# Reviewing a nanobody against an MmcQ/YjbR family protein

A proline just past the end of an acidic helix marks this site on the target, an MmcQ/YjbR family DNA-binding protein from a Chloroflexota bacterium. All structures and binding outcomes here come from prediction, not measurement.

Target sequence: MNRNDVADLCESLPGSWPDSPWGEDDLVYKLGNRNADGKGGKIFCFVGGGSTGSRPHAISLKADPAIVPALHQQYEAVTFPSYLNKSHWVAITLESDLPDDELEELIVDSYERILSSFSKKQQRLIRGAE

Starting nanobody: EVQLVESGGGLVQAGGSLRLFCAASGFTDNSAAMAWLRQAPGKRREWVALINRRGWTLYADSVKDRFTISRDNAKNTVSLQMNSLKPEDTAIYFCARKLPYGEYLWGQGTQVTVSS

The two are predicted to dock like this:
């Protein structure tokens, strides 16, 4: 999966919406209500910019802290995020040794972990269940 | 200008199968994620399945391995194959197009009734 495949998957998830909180090339996907100023919500995936420069593109996902050490040990693709809690977030280098089906599962798991941080009423609204 | 029209609903006995269809018209861009949702009598509406423009799918746990969502981009149609139907699958089924900020554009729905 490349960066655009990840963005397409994130976009398809119920209630997800894109934001660029740090500039045009700084794509994130969020859950929860947008504030009147177009902000708010909680991030479940940092997709980042469309440029790959001299380094492979990486995304950041929220993960179960119980499995984070094992992910780092199993996959070269899994690295530490720069400005996020390293116990709860992982950076994932795209097009590396992490299989696509496991990357998809990690993206959906990040979505579900962020979703679960909302009240049950808010979870229903986010998923389109009134 | 934009319309979603569901069809293929009906009455079926438990264990049976149905195939729902959704015809989409008035869209200038066929790249949006499409979904099926349902609302049972006296219940809140719930999502059932979704499909993105590349064919990636996600299912609610209650229908996983029994229902299959598919799309035909050339015909602007989305379908839901429903196998091994149970009485709890009785609902109005809605086709939906995902909008950028998490909302959906809905069709009118089609009734599915599963008798025991």
């Amino acid at each position: 999966m490349n960066r655009n495949d990840v963005a397409d998957l994130c976009e398809s998830l119920p209630g997800s919406w894109p934001d660029s909180p740090w500039g045009e090339d700084d794509l994130v996907y969020k859950l929860g209500n947008r504030n009147a100023d177009g902000k708010g919500g909680k991030i479940f995936c940092f997709v980042g910019g469309g440029s790959t420069g001299s380094r492979p593109h990486a995304i950041s996902l929220k993960a179960d802290p119980a499995i984070v050490p094992a992910l780092h040990q199993q996959y070269e693709a899994v690295t530490f995020p720069s400005y996020l809690n390293k116990s709860h977030w992982v950076a994932i280098t795209l097009e590396s040794d992490l299989p696509d089906d496991e990357l998809e599962e990690l993206i959906v798991d990040s979505y579900e972990r962020i979703l679960s941080s909302f009240s049950k009423k808010q979870q229903r609204l986010i998923r389109g269940a009134e | 200008e934009v319309q979603l029209v569901e069809s293929g609903g009906g009455l079926v006995q438990a264990g049976g199968s149905l195939r729902l269809f959704c015809a989409a018209s008035g869209f200038t861009d066929n790249s949006a994620a499409m979904a099926w949702l349902r609302q049972a009598p006296g219940k809140r509406r719930e999502w059932v399945a979704l499909i993105n423009r590349r064919g990636w799918t996600l299912y609610a746990d209650s229908v996983k391995d029994r229902f299959t969502i598919s799309r035909d981009n050339a015909k602007n149609t989305v379908s839901l194959q429903m196998n091994s139907l149970k009485p709890e699958d009785t609902a109005i089924y809605f086709c939906a197009r995902k909008l950028p900020y998490g909302e959906y554009l809905w069709g009118q729905g089609t009734q599915v009734t599963v008798s025991s």

Numbering is sequential along each chain, not by antibody convention. That proline, target P14, initially meets binder L50. In CDR2, R53 and R54 pair with the helix's aspartates, while W56 rests on target L9, L13 and V108. In CDR3, K98 hydrogen-bonds to the target's backbone.

## 1. W56F+P100R

Per the model, W56F+P100R moves binding upward from the start. Binder F56 keeps target L9 but loses L13, V108 and the hydrogen bond to E104. In CDR3, R100 reaches target P18, where proline had no steady contact. The arginine may outweigh those losses, but neither substitution is tested alone. Both carry forward.

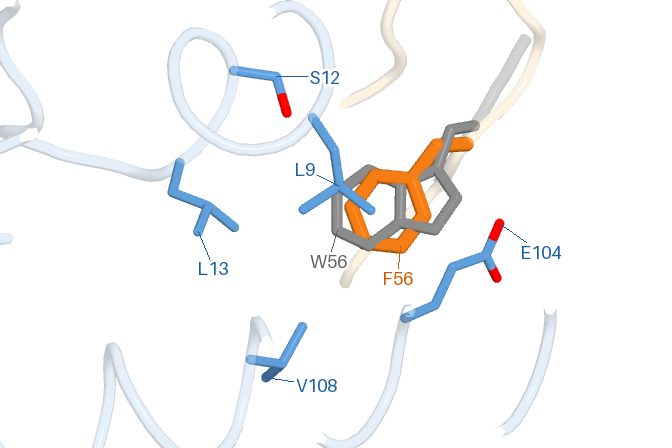
W56F beside target L9, L13, E104 and V108, with the old side chain gray, the new one orange and target residues blue. These views use one predicted model apiece and draw its polar contacts as dashes; some don't hold up in repeat predictions, and the text doesn't count them.

## 2. A33S+L99D

With A33S+L99D, the binder is expected to bind more tightly than the best design so far. S33 in CDR1 sits against target S12 as alanine did, and the previously unengaged position 99 only grazes target E11. The benefit may be indirect, since binder W47 and K98 gain hydrogen bonds to the backbone of target R127 and L13, respectively. Both substitutions stay.

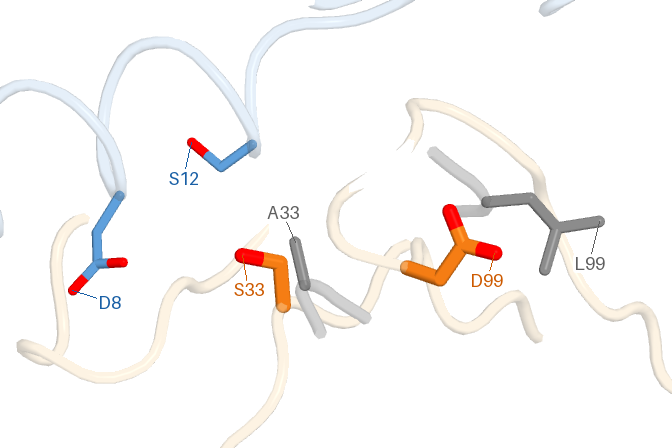
A33S+L99D with target D8 and S12.

## 3. R100S+G102S

I read the prediction for R100S+G102S as a large loss for binding. Both CDR3 positions go from glancing contact to hydrogen bonding, S100 with target E11 and S102 with the backbone of target G15 and S16. However, the framework loses contacts with target L125, R127 and G128, suggesting that the local gains cost the binder its wider fit. The pair is dropped.

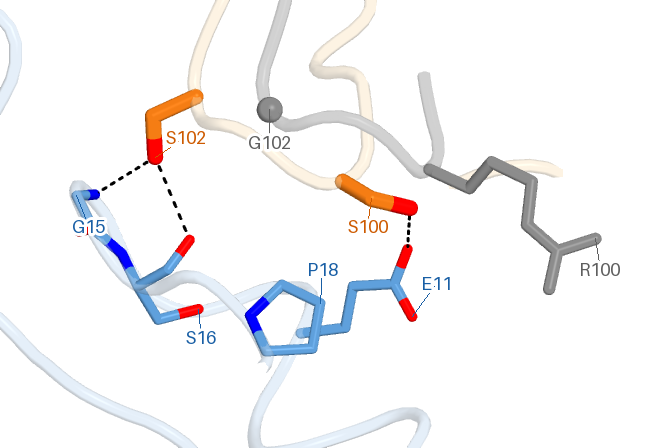
R100S+G102S near target E11, G15 and S16, with the old binder laid onto the new pose.

## 4. R53H+R54Y

In the model, R53H+R54Y performs far worse than the best design so far. The CDR2 arginines formed salt bridges with target D5, D8 and D100. H53 now hydrogen-bonds to target D8 and Y54 to target E104, but largely neutral side chains probably complement this acidic patch poorly. The arginines remain.

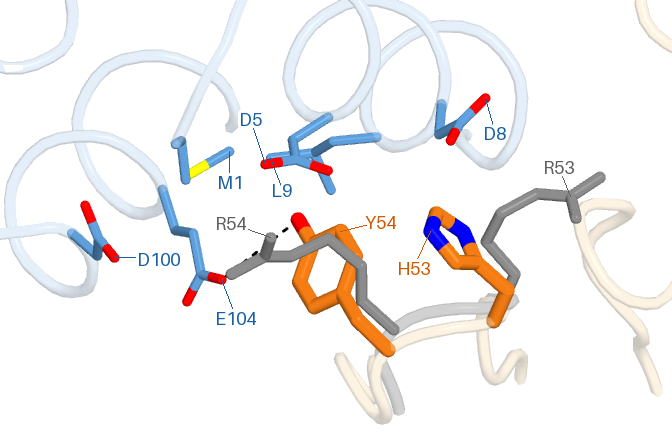
R53H+R54Y among target D5, D8, D100 and E104.

## 5. N52Y+G102Y

With N52Y+G102Y, predicted affinity falls sharply. Binder N52 only brushed target D8, L9 and S12, and G102 skimmed target S16 to P18. The variant cannot be placed reliably, so crowding by the rings is only a guess. Neither is kept.

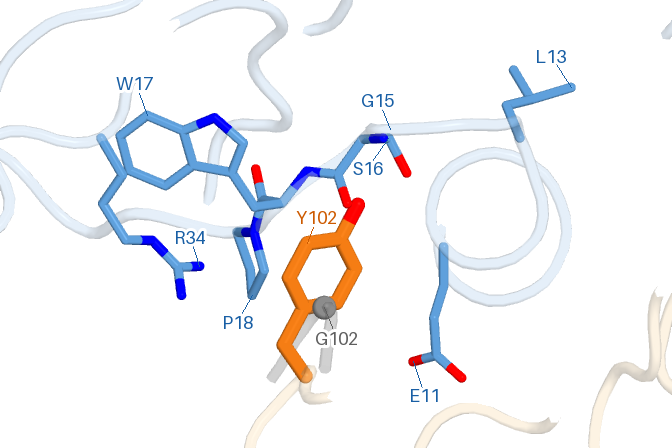
G102Y near target S16, W17 and P18, with the variant laid onto the earlier design's pose.

## 6. L58F+G102Q

The affinity of L58F+G102Q is estimated to be far lower than that of the best design so far. L58 in CDR2 lay at the fringe of target L13 and V108. Both substitutions add bulk where contact was light, but no dependable pose shows which matters. Both are discarded.

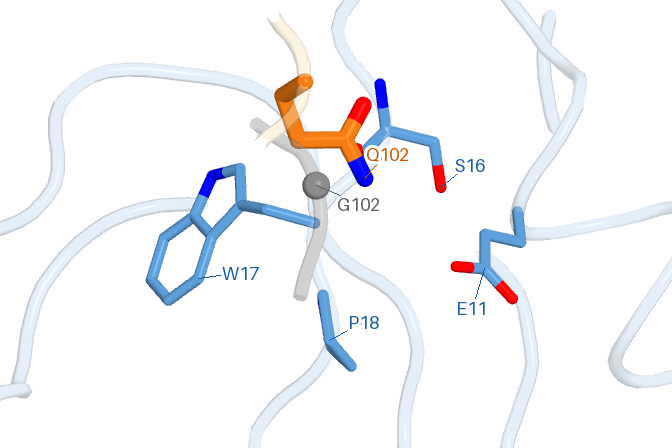
G102Q with target E11, S16, W17 and P18.

## 7. N52D+Y104I

Modelled binding moves steeply downward after N52D+Y104I, and the pair is set aside. Binder Y104 hydrogen-bonded to the backbone of target G15 and leaned on A129. The new arrangement is uncertain, but isoleucine lacks the hydroxyl, and D52 would bring negative charge near target D8.

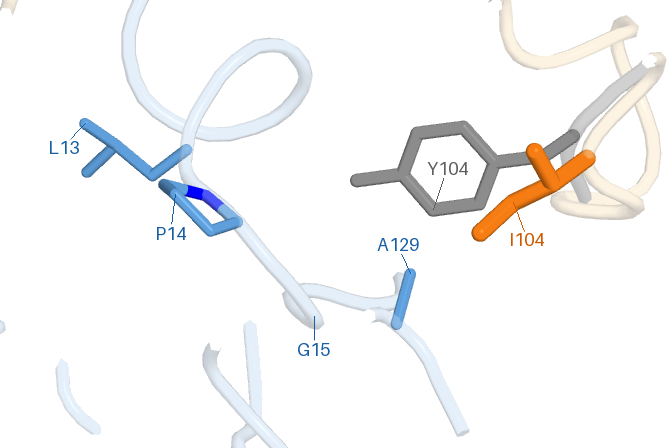
Y104I near target P14, G15 and A129, with the variant laid onto the earlier design's pose.

## 8. F56W+Y101D

With F56W+Y101D, the binder is expected to bind more tightly than the best design so far. The restored tryptophan keeps phenylalanine's contacts with target L9, E104 and V108, adds L13, and offers its indole NH to E104. Binder D101 retains tyrosine's backbone hydrogen bond to target R34, while R53 switches its salt bridge from target D8 to E11.

Tryptophan plausibly fits this partly polar patch better, though an acid near target R34 may also help. Both carry forward.

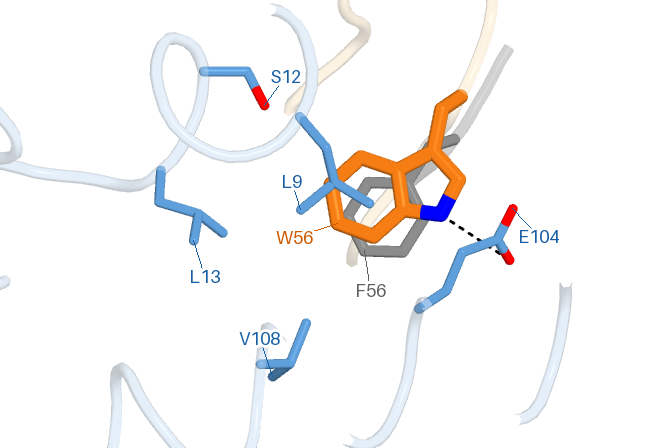
F56W with target L9, L13, E104 and V108.

## 9. R54H+W56L

As I see it, R54H+W56L is a large predicted loss for binding. No trustworthy pose emerges, but histidine would likely give up the salt bridge to target D5, and leucine cannot donate the hydrogen bond to target E104. Neither is adopted.

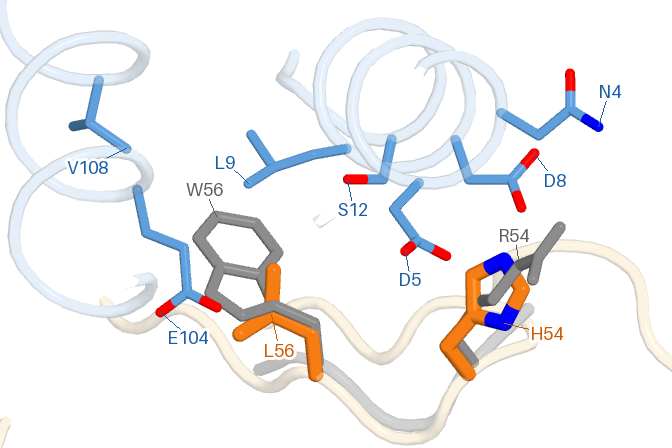
R54H+W56L near target D5, D8, L9 and E104, with the variant laid onto the earlier design's pose.

## 10. R54I+G102M

R54I+G102M is predicted to perform far worse than the best design so far. It removes the charge facing target D5 and adds a long side chain near target S16 and P18. Either could be responsible, as the new contacts are unresolved. Both are dropped.

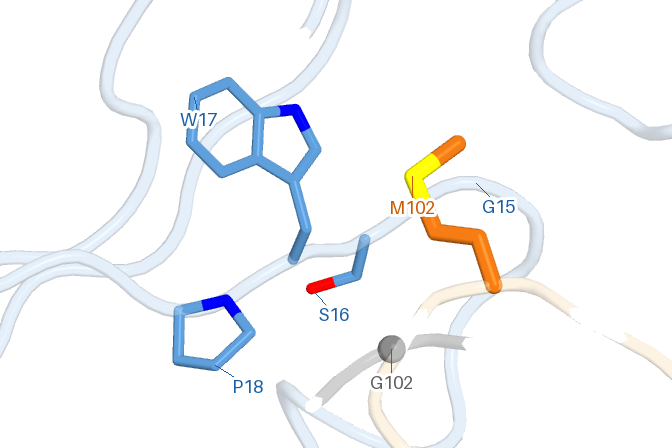
G102M beside target G15, S16, W17 and P18.

## 11. S33T+D99F

With S33T+D99F, computed affinity falls a long way. Like their predecessors, T33 rests on target S12 and F99 grazes target E11, so local contacts do not explain it. Elsewhere, binder R53 and K98 gain salt bridges, but the framework loses its contacts with target G128 and its backbone bond to R127, which may matter more. S33 and D99 remain.

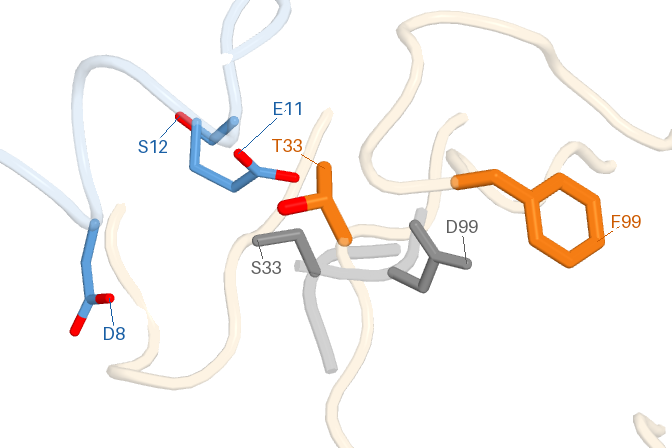
S33T+D99F with target D8, E11 and S12.

## 12. D101F+Y104W

Estimated affinity for D101F+Y104W is far below that of the best design so far. F101 removes the acid near target R34, and W104 replaces the tyrosine bonded to target G15 with a larger ring. Without a reliable pose, the cause stays open. Neither carries forward.

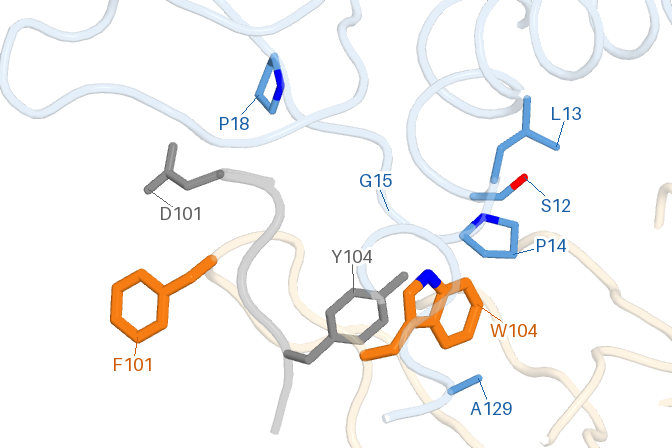
D101F+Y104W near target P14, G15, P18 and A129.

## 13. W56F+K98L

Per the model, W56F+K98L sends binding sharply downward, and it is not kept. Binder K98 hydrogen-bonded to the backbone of target E11, L13 and S16, as suits an ammonium group at a helix end. Leucine cannot do this. The pose is uncertain, but F56 appeared in improved designs, so I suspect the missing lysine.

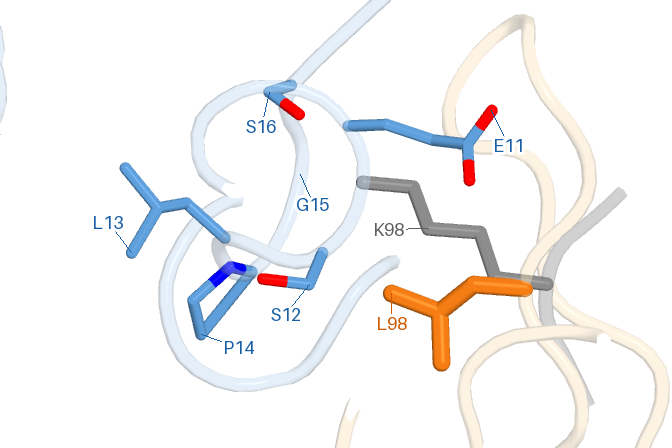
K98L near target E11, L13 and S16, with the variant laid onto the earlier design's pose.

## 14. N52T+G102H

With N52T+G102H, the binder is expected to bind much less tightly. Two lightly touching residues give way to a branched side chain near target S12 and a ring near target P18. The model settles on no placement that would explain the loss, and both are discarded.

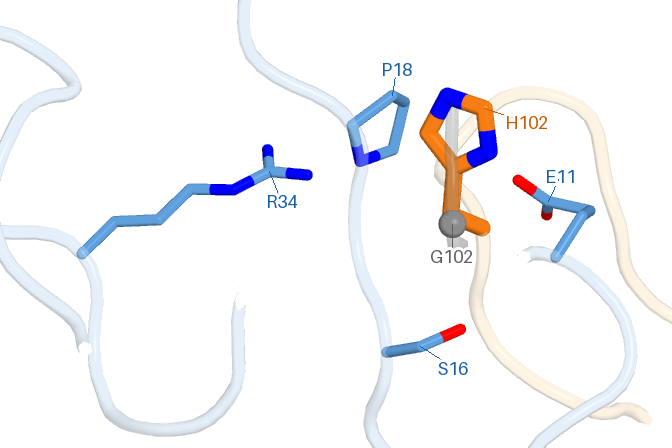
G102H with target E11, S16, P18 and R34.

## 15. W56Y+D101Y

I take W56Y+D101Y to be a large loss for predicted binding. Y56 still meets target L9, E104 and V108, but loses L13 and the hydrogen bond to E104. Y101 keeps the backbone bond to target R34 without the complementary charge. Framework contacts with target R127 and G128 also thin out, and new CDR2 salt bridges apparently do not compensate. W56 and D101 stay.

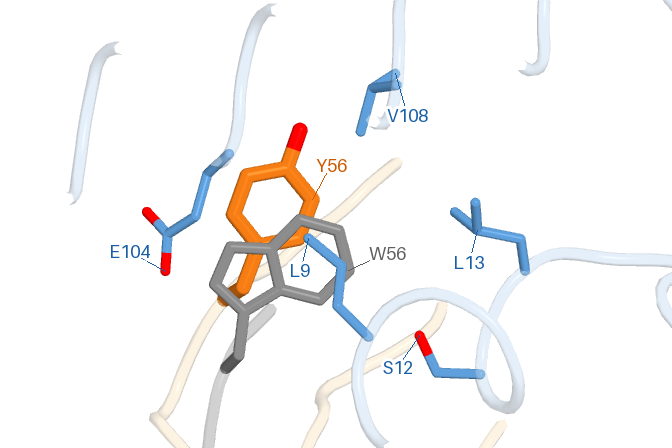
W56Y beside target L9, L13, E104 and V108.

## 16. S33R+Y104N

In the prediction, S33R+Y104N fares far worse than the best design so far and is dropped. Arginine may be too large for serine's place against target S12, and asparagine too short to reach target G15, though no firm pose confirms either.

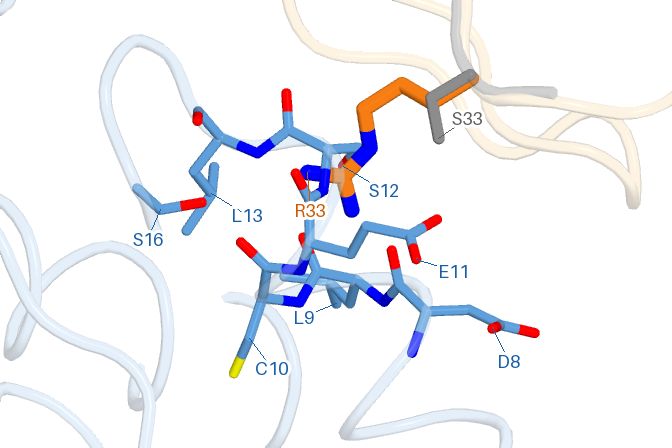
S33R near target D8, E11 and S12, with the variant laid onto the earlier design's pose.

## 17. R54V+L58I

With R54V+L58I, modelled affinity falls steeply. Valine cannot form the salt bridge to target D5, and isoleucine reshapes the side chain that rested on target V108. Placement is uncertain, but lost charge would fit every substitution tried at binder R54. Neither is retained.

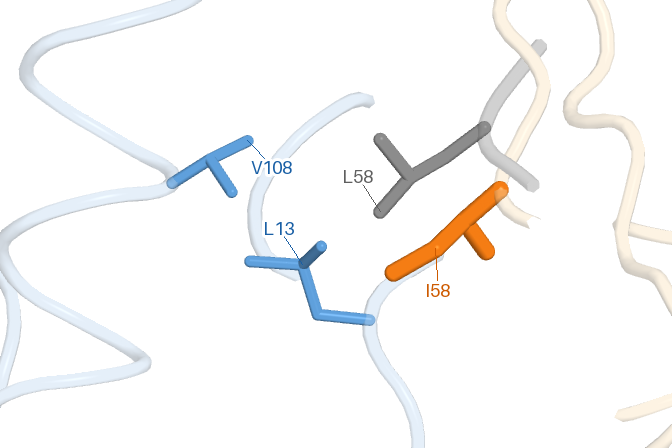
L58I with target L13 and V108.

## What the target asks of a binder

The best design overall is variant 8, predicted to bind far better than the start. Its net substitutions are A33S+L99D+P100R+Y101D.

Final sequence: EVQLVESGGGLVQAGGSLRLFCAASGFTDNSASMAWLRQAPGKRREWVALINRRGWTLYADSVKDRFTISRDNAKNTVSLQMNSLKPEDTAIYFCARKDRDGEYLWGQGTQVTVSS

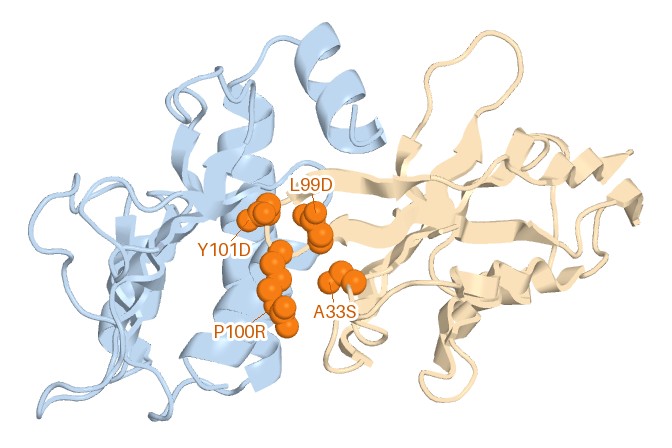
The final complex, with the target pale blue, the binder pale orange and side chains that differ from the start as orange spheres.

Because substitutions came in pairs, preferences at single positions are inferences. In CDR2, the predictions favor arginines at 53 and 54 against the acidic helix, and tryptophan at 56 to cover target L9, L13 and V108 while bonding to E104. In CDR3, they favor lysine at 98 and tyrosine at 104 as donors to the target's backbone, with an acid at 101 near target R34. They also favor a small residue at binder position 33 and glycine at 102.

The changes to avoid are removing the CDR2 charges, replacing those donors, and adding bulk at binder positions 33 or 102. Framework residues L37, R45 and W47 should stay seated on target R127 and G128: variants that loosen this contact are predicted to bind much worse, even when they gain hydrogen bonds or salt bridges elsewhere.